Engineer: The binder covers a surface of strands and adjoining loops on the disease resistance R13L4/SHOC-2-like LRR domain-containing protein from Oryza meyeriana var. granulata.

The target sequence, possibly a single domain, is: MPSTSPPRENLQSLKLKGELGELPQWIGKLQNLVKLRLEYTKLENPDAAIKVLGALPSLAILHLLEDSFKSGEAGIRLNFRPEDKMFPSLRMLLVSYISELESVKFETGAMPKLELLQFDVSSACRAGFFSGLELLPSLKEFMLDSYSYKDDFMKDLQNQLDKNPNRPILKRY

The starting nanobody is: DVQLQESGGGLVQAGGSLRLSCAASGSLSRERGVGWWRQAPGKEREFVARINSQGEITLADSVKGRFTISIDSAENTLALQMNRLKPEDTAVYYCFAQDILRYWGQGTQVTVSS

Analyst: That surface mixes charged side chains with tyrosines and leucines. All structures and outcomes here are computed, not measured. Numbering is sequential along each chain, with no antibody scheme.

Engineer: What happens when the first round changes binder Ser53 to Asp and Gln54 to Arg, in CDR2?

Analyst: The design is predicted to bind more tightly, and both changes stay. Asp53 keeps serine's hydrogen bond to target Tyr40 and adds a salt bridge to target Lys17, despite the target's nearby Glu39. Arg54 rests against Tyr40, as glutamine does. The new charge pair may explain the gain, though neither change is isolated.

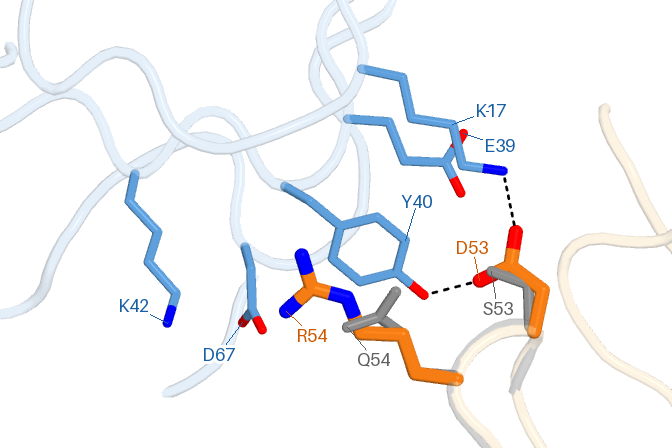
Ser53 to Asp and Gln54 to Arg near target Lys17, Glu39 and Tyr40, with old side chains gray, new ones orange and target residues blue. Dashes in these pictures mark polar contacts in a single prediction; the text goes by what most predictions agree on, which may be fewer bonds.

Engineer: Building on that, what about Arg32 to Thr in CDR1, with Ile100 to Thr and Arg102 to Ala in CDR3?

Analyst: The calculation strongly disfavors them and finds no reliable pose. Beforehand, Arg32 hydrogen-bonds to target Ser96, Ile100 lies against target His63 and Leu94, and Arg102 pairs with target Asp145. The shorter replacements probably cannot maintain these contacts.

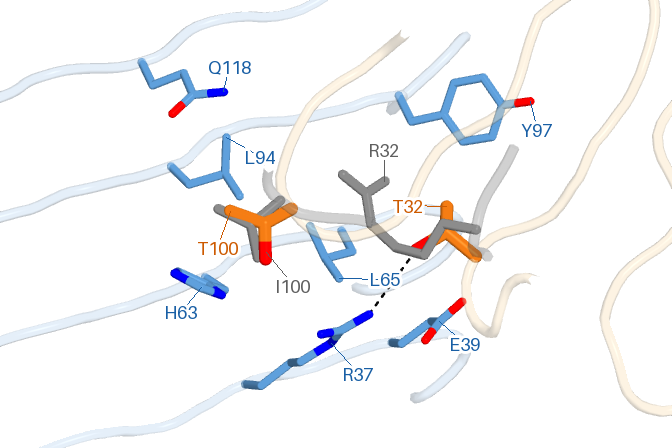
Arg32 to Thr and Ile100 to Thr near target Glu39, His63 and Leu94.

Engineer: And Arg30 to Ser with Gly33 to Ala, in CDR1?

Analyst: Predicted binding is about the same, so neither is kept. Neither position steadily touches the target before or after, and a new hydrogen bond from binder Asn52 to target Tyr40 brings no evident benefit.

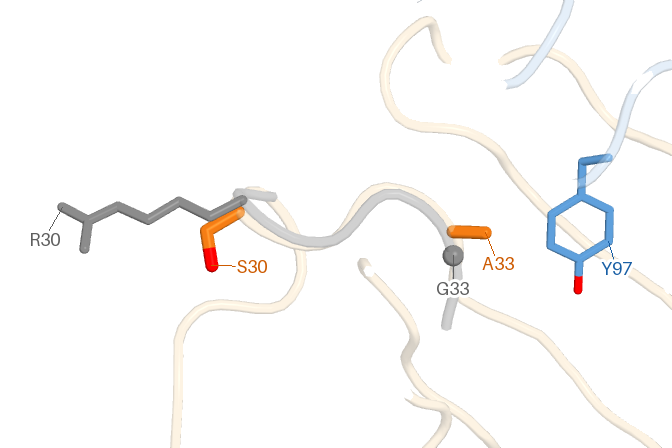
Gly33 to Ala and Arg30 to Ser, with target Tyr97.

Engineer: How do Arg32 to Ser and Ile100 to Val fare?

Analyst: This variant is predicted to bind far more weakly, and its placement is uncertain. Serine probably cannot reach target Glu39 and Leu65 as arginine does, while valine trims the side chain beside target His63. Their effects aren't separated here.

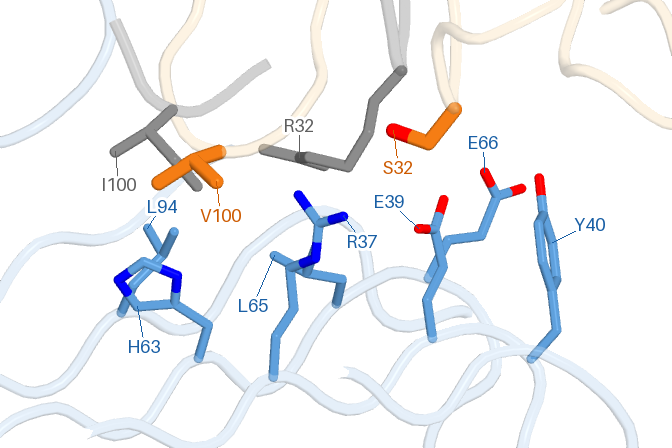
Arg32 to Ser and Ile100 to Val near target Glu39, His63, Leu65 and Leu94.

Engineer: What about Asp53 to Asn, plus Gln98 to Val in CDR3?

Analyst: They are heavily disfavored, leaving no dependable pose. Asparagine lacks the charge that pairs with target Lys17, and valine cannot reproduce glutamine's hydrogen bond to target Asp120. Either loss could matter.

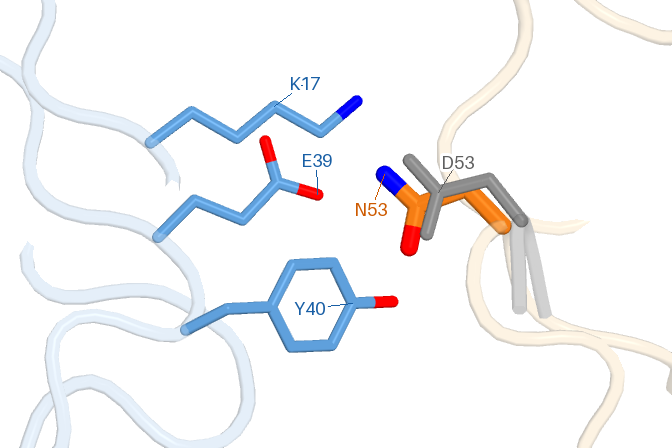
Asp53 to Asn, overlaid on the earlier pose, near target Lys17, Glu39 and Tyr40.

Engineer: Suppose CDR3 takes Asp99 to Gly and Arg102 to Asp?

Analyst: Much weaker binding is predicted, without a settled pose. Glycine removes the partner of target Arg37, and Asp102 would put an acid where arginine pairs with target Asp145. Both plausibly spoil the charge matching.

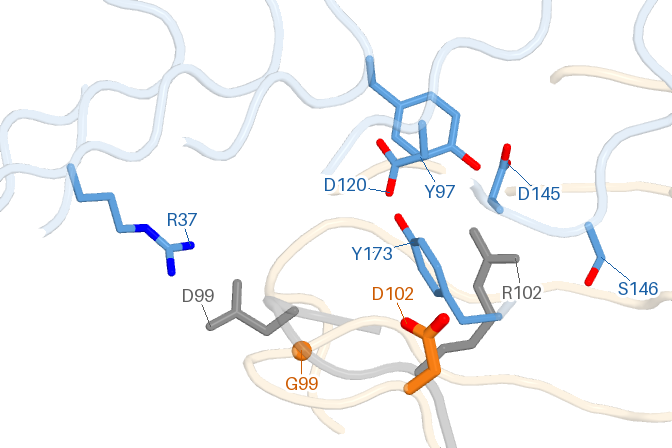
Arg102 to Asp and Asp99 to Gly, overlaid on the earlier pose, near target Arg37, Asp120 and Asp145.

Engineer: And Arg32 to Gln, Arg54 to Phe and Ile100 to Asp?

Analyst: The calculation strongly disfavors the trio and cannot place the binder confidently. Two contacting arginines go, and a charge replaces the hydrocarbon against target Leu94. Burying that charge could be costly, but its share is unknown.

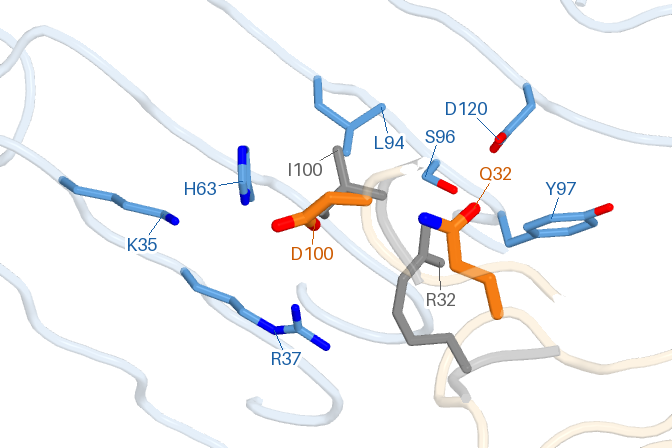
Arg32 to Gln and Ile100 to Asp, overlaid on the earlier pose, near target Arg37, His63 and Leu94.

Engineer: What comes of Glu31 to Phe and Gly33 to Thr in CDR1, with Ile100 to Val?

Analyst: Tighter binding is predicted, making this the best design so far. Thr33 meets target Tyr97, where glycine makes no steady contact. Val100 gives up target His63 but keeps Leu94 and the backbone hydrogen bond to target Gln118. Position 31 still has no steady partner. Elsewhere, binder Arg32 gains a salt bridge to target Asp120, and binder Gln98 a hydrogen bond to Tyr97. The loops may fit better overall, but no single change can take the credit.

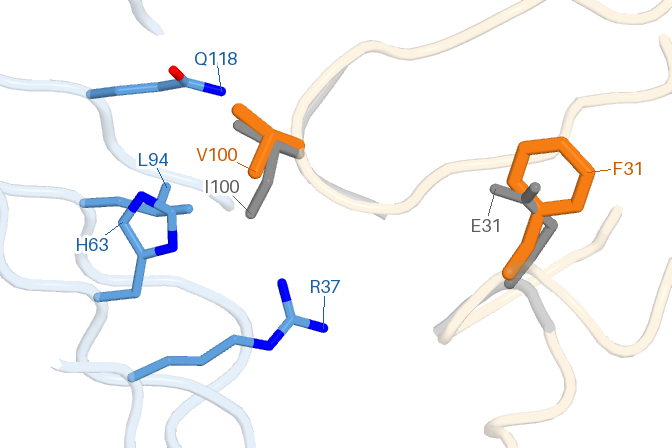
Ile100 to Val and Glu31 to Phe, with target His63, Leu94 and Gln118.

Engineer: From there, what about Arg50 to Asp in CDR2, Arg54 to Leu and Asp99 to Leu?

Analyst: That design is predicted to bind much more weakly, in a different pose. Position 50 loses target Glu66 and Tyr97, position 54 moves from target Tyr40 to Arg37 and His63, and position 99 trades target Arg37 for Arg91 and Met92. The new packing apparently cannot replace the lost salt bridges.

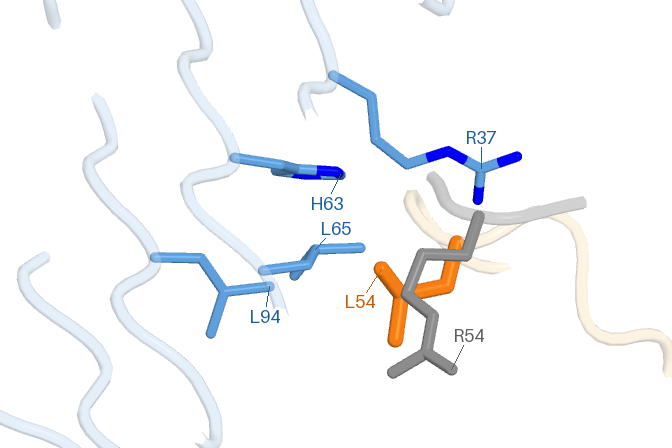
Arg54 to Leu, with the earlier binder overlaid on the variant's pose, near target Arg37 and His63.

Engineer: And Arg50 to Ile alone?

Analyst: It is strongly disfavored, with no trustworthy pose. This round isolates Arg50, which pairs with target Glu66 and leans on target Tyr97. Isoleucine offers hydrocarbon, so the missing charge and reach are the likely problem.

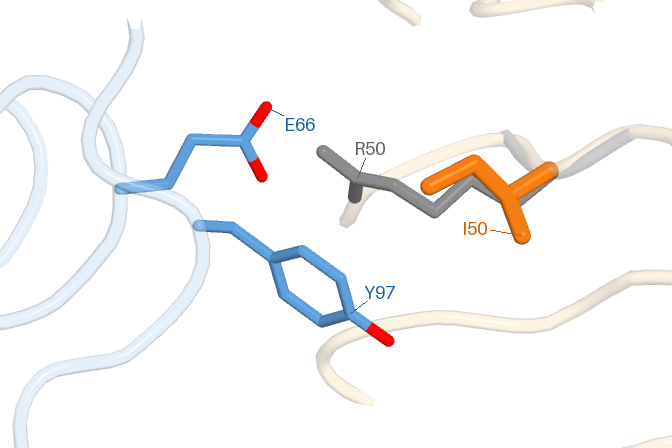
Arg50 to Ile, overlaid on the earlier pose, near target Glu66 and Tyr97.

Engineer: What does Glu56 to Tyr do in CDR2?

Analyst: Predicted binding is essentially unchanged, and Glu56 stays. It sits near the like charges of target Glu66 and Asp67, whereas tyrosine finds no steady contact. That repulsion seems to cost little.

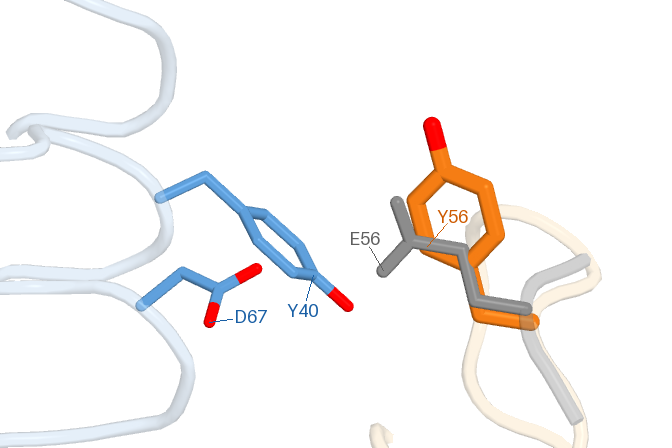
Glu56 to Tyr, with target Tyr40 and Asp67.

Engineer: How about Asp53 to Ser and Gln98 to Lys?

Analyst: Computed binding is far weaker, and no clear pose emerges. Serine forfeits the salt bridge to target Lys17, while lysine may disrupt glutamine's hydrogen bonds to target Tyr97 and Asp120. The starting design docks with Ser53, which casts suspicion on Lys98 without proving it responsible.

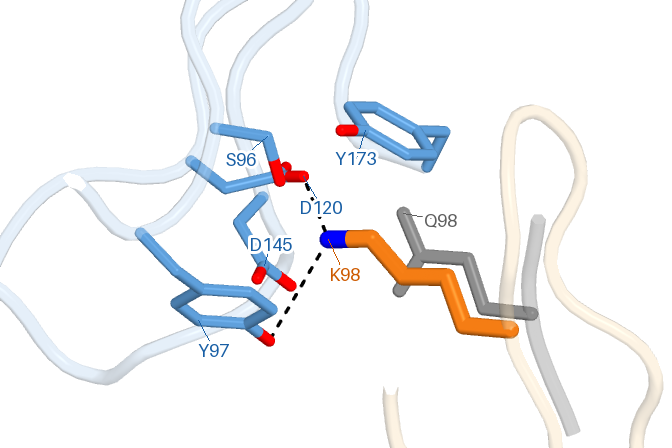
Gln98 to Lys near target Tyr97, Asp120 and Asp145.

Engineer: And Phe96 to Val, in CDR3?

Analyst: The calculation favors it, and it carries forward. Phenylalanine only grazes target Tyr97 and valine has no steady contact, so direct contacts don't explain the gain. The smaller side chain may let the framework settle differently: binder Trp37 gains a hydrogen bond to the backbone of target Ser146, and binder Trp104 meets target Tyr173. In exchange, Trp37 leaves target Tyr147, and binder Gln98 loses its bond to Tyr97.

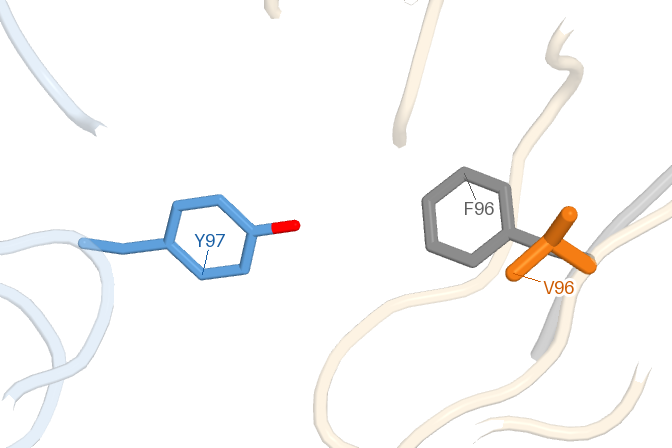
Phe96 to Val, with target Tyr97.

Engineer: What follows from Arg32 to Ser and Arg102 to Ser?

Analyst: The variant is expected to bind far more weakly and has no convincing pose. In the best design so far, both arginines form salt bridges with target Asp120, which short, neutral serines cannot supply. That probably contributes.

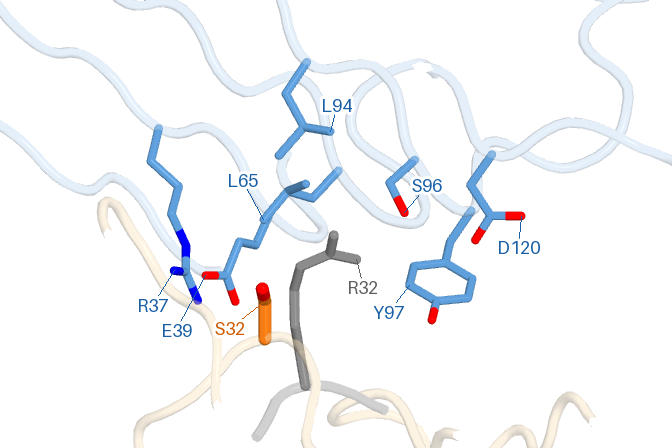
Arg32 to Ser near target Leu65, Ser96 and Asp120.

Engineer: And Asn52 to Met with Glu56 to Tyr, both in CDR2?

Analyst: The pair is strongly disfavored. Met52 touches target Glu66 and Tyr97 but loses asparagine's hydrogen bonds to target Tyr40 and Glu66. Binder Arg50 loses its salt bridge, and binder Arg32 switches from target Asp120 to Glu66. Tyr56 again has no steady contact and is neutral alone in an earlier design, so Met52 is the likelier cause.

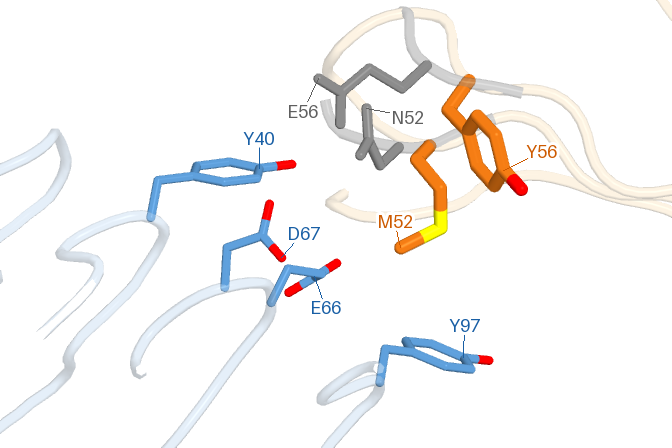
Asn52 to Met and Glu56 to Tyr near target Tyr40, Glu66 and Tyr97.

Engineer: What about restoring starting residues, with Thr33 to Gly, Arg54 to Gln and Val100 to Ile?

Analyst: Predicted binding weakens greatly. Gly33 loses target Tyr97, Ile100 regains target His63 but drops the bond to target Gln118, and Gln54 still touches target Tyr40. Binder Trp37 also leaves target Ser146. New salt bridges from binder Arg32 and Arg102 apparently don't compensate.

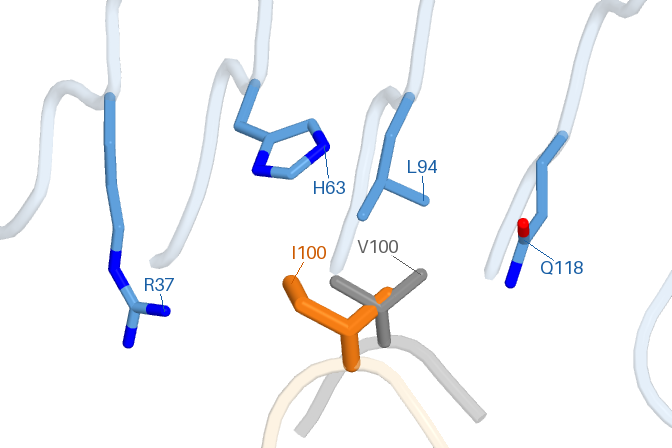
Val100 to Ile near target His63, Leu94 and Gln118.

Engineer: And Asp53 to Glu with Arg54 to Asp?

Analyst: The calculation heavily disfavors them, giving no reliable pose. Glutamate lengthens the side chain paired with target Lys17, and aspartate reverses the charge beside target Tyr40. Adjacent acids near target Glu39 may be repelled.

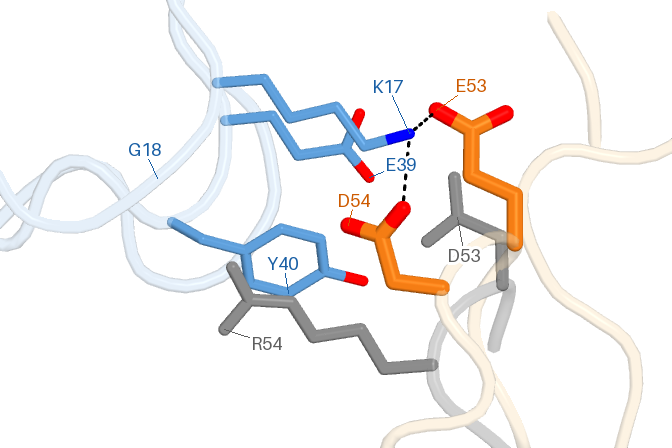
Asp53 to Glu and Arg54 to Asp near target Lys17, Glu39 and Tyr40.

Engineer: Which design is best overall?

Analyst: The one combining Glu31 to Phe, Gly33 to Thr, Ser53 to Asp, Gln54 to Arg, Phe96 to Val and Ile100 to Val. It is predicted to bind far more tightly than the start, with a confidently modelled interface.

Its sequence is: DVQLQESGGGLVQAGGSLRLSCAASGSLSRFRTVGWWRQAPGKEREFVARINDRGEITLADSVKGRFTISIDSAENTLALQMNRLKPEDTAVYYCVAQDVLRYWGQGTQVTVSS

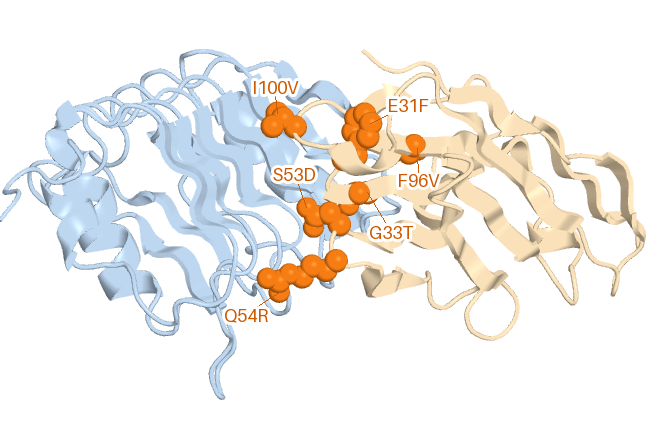
The final complex, with the target pale blue, the binder pale orange and side chains differing from the start as orange spheres.

Engineer: So what does this target want from a binder?

Analyst: The predictions favor matched charges: binder Arg50 against target Glu66, Asp53 against target Lys17, Asp99 against target Arg37, and Arg32 and Arg102 against target Asp120. Of these, only Arg50 is tested alone. They also favor hydrogen-bonding amides at binder positions 52 and 98, and modest side chains for packing, with Thr33 on target Tyr97 and Val100 on target Leu94, though that evidence comes from combined changes. Valine is preferred over phenylalanine at binder position 96, perhaps because it lets the framework tryptophans settle. The predictions argue against shortening the contacting arginines, reversing paired charges, or trading the polar network for hydrophobic side chains.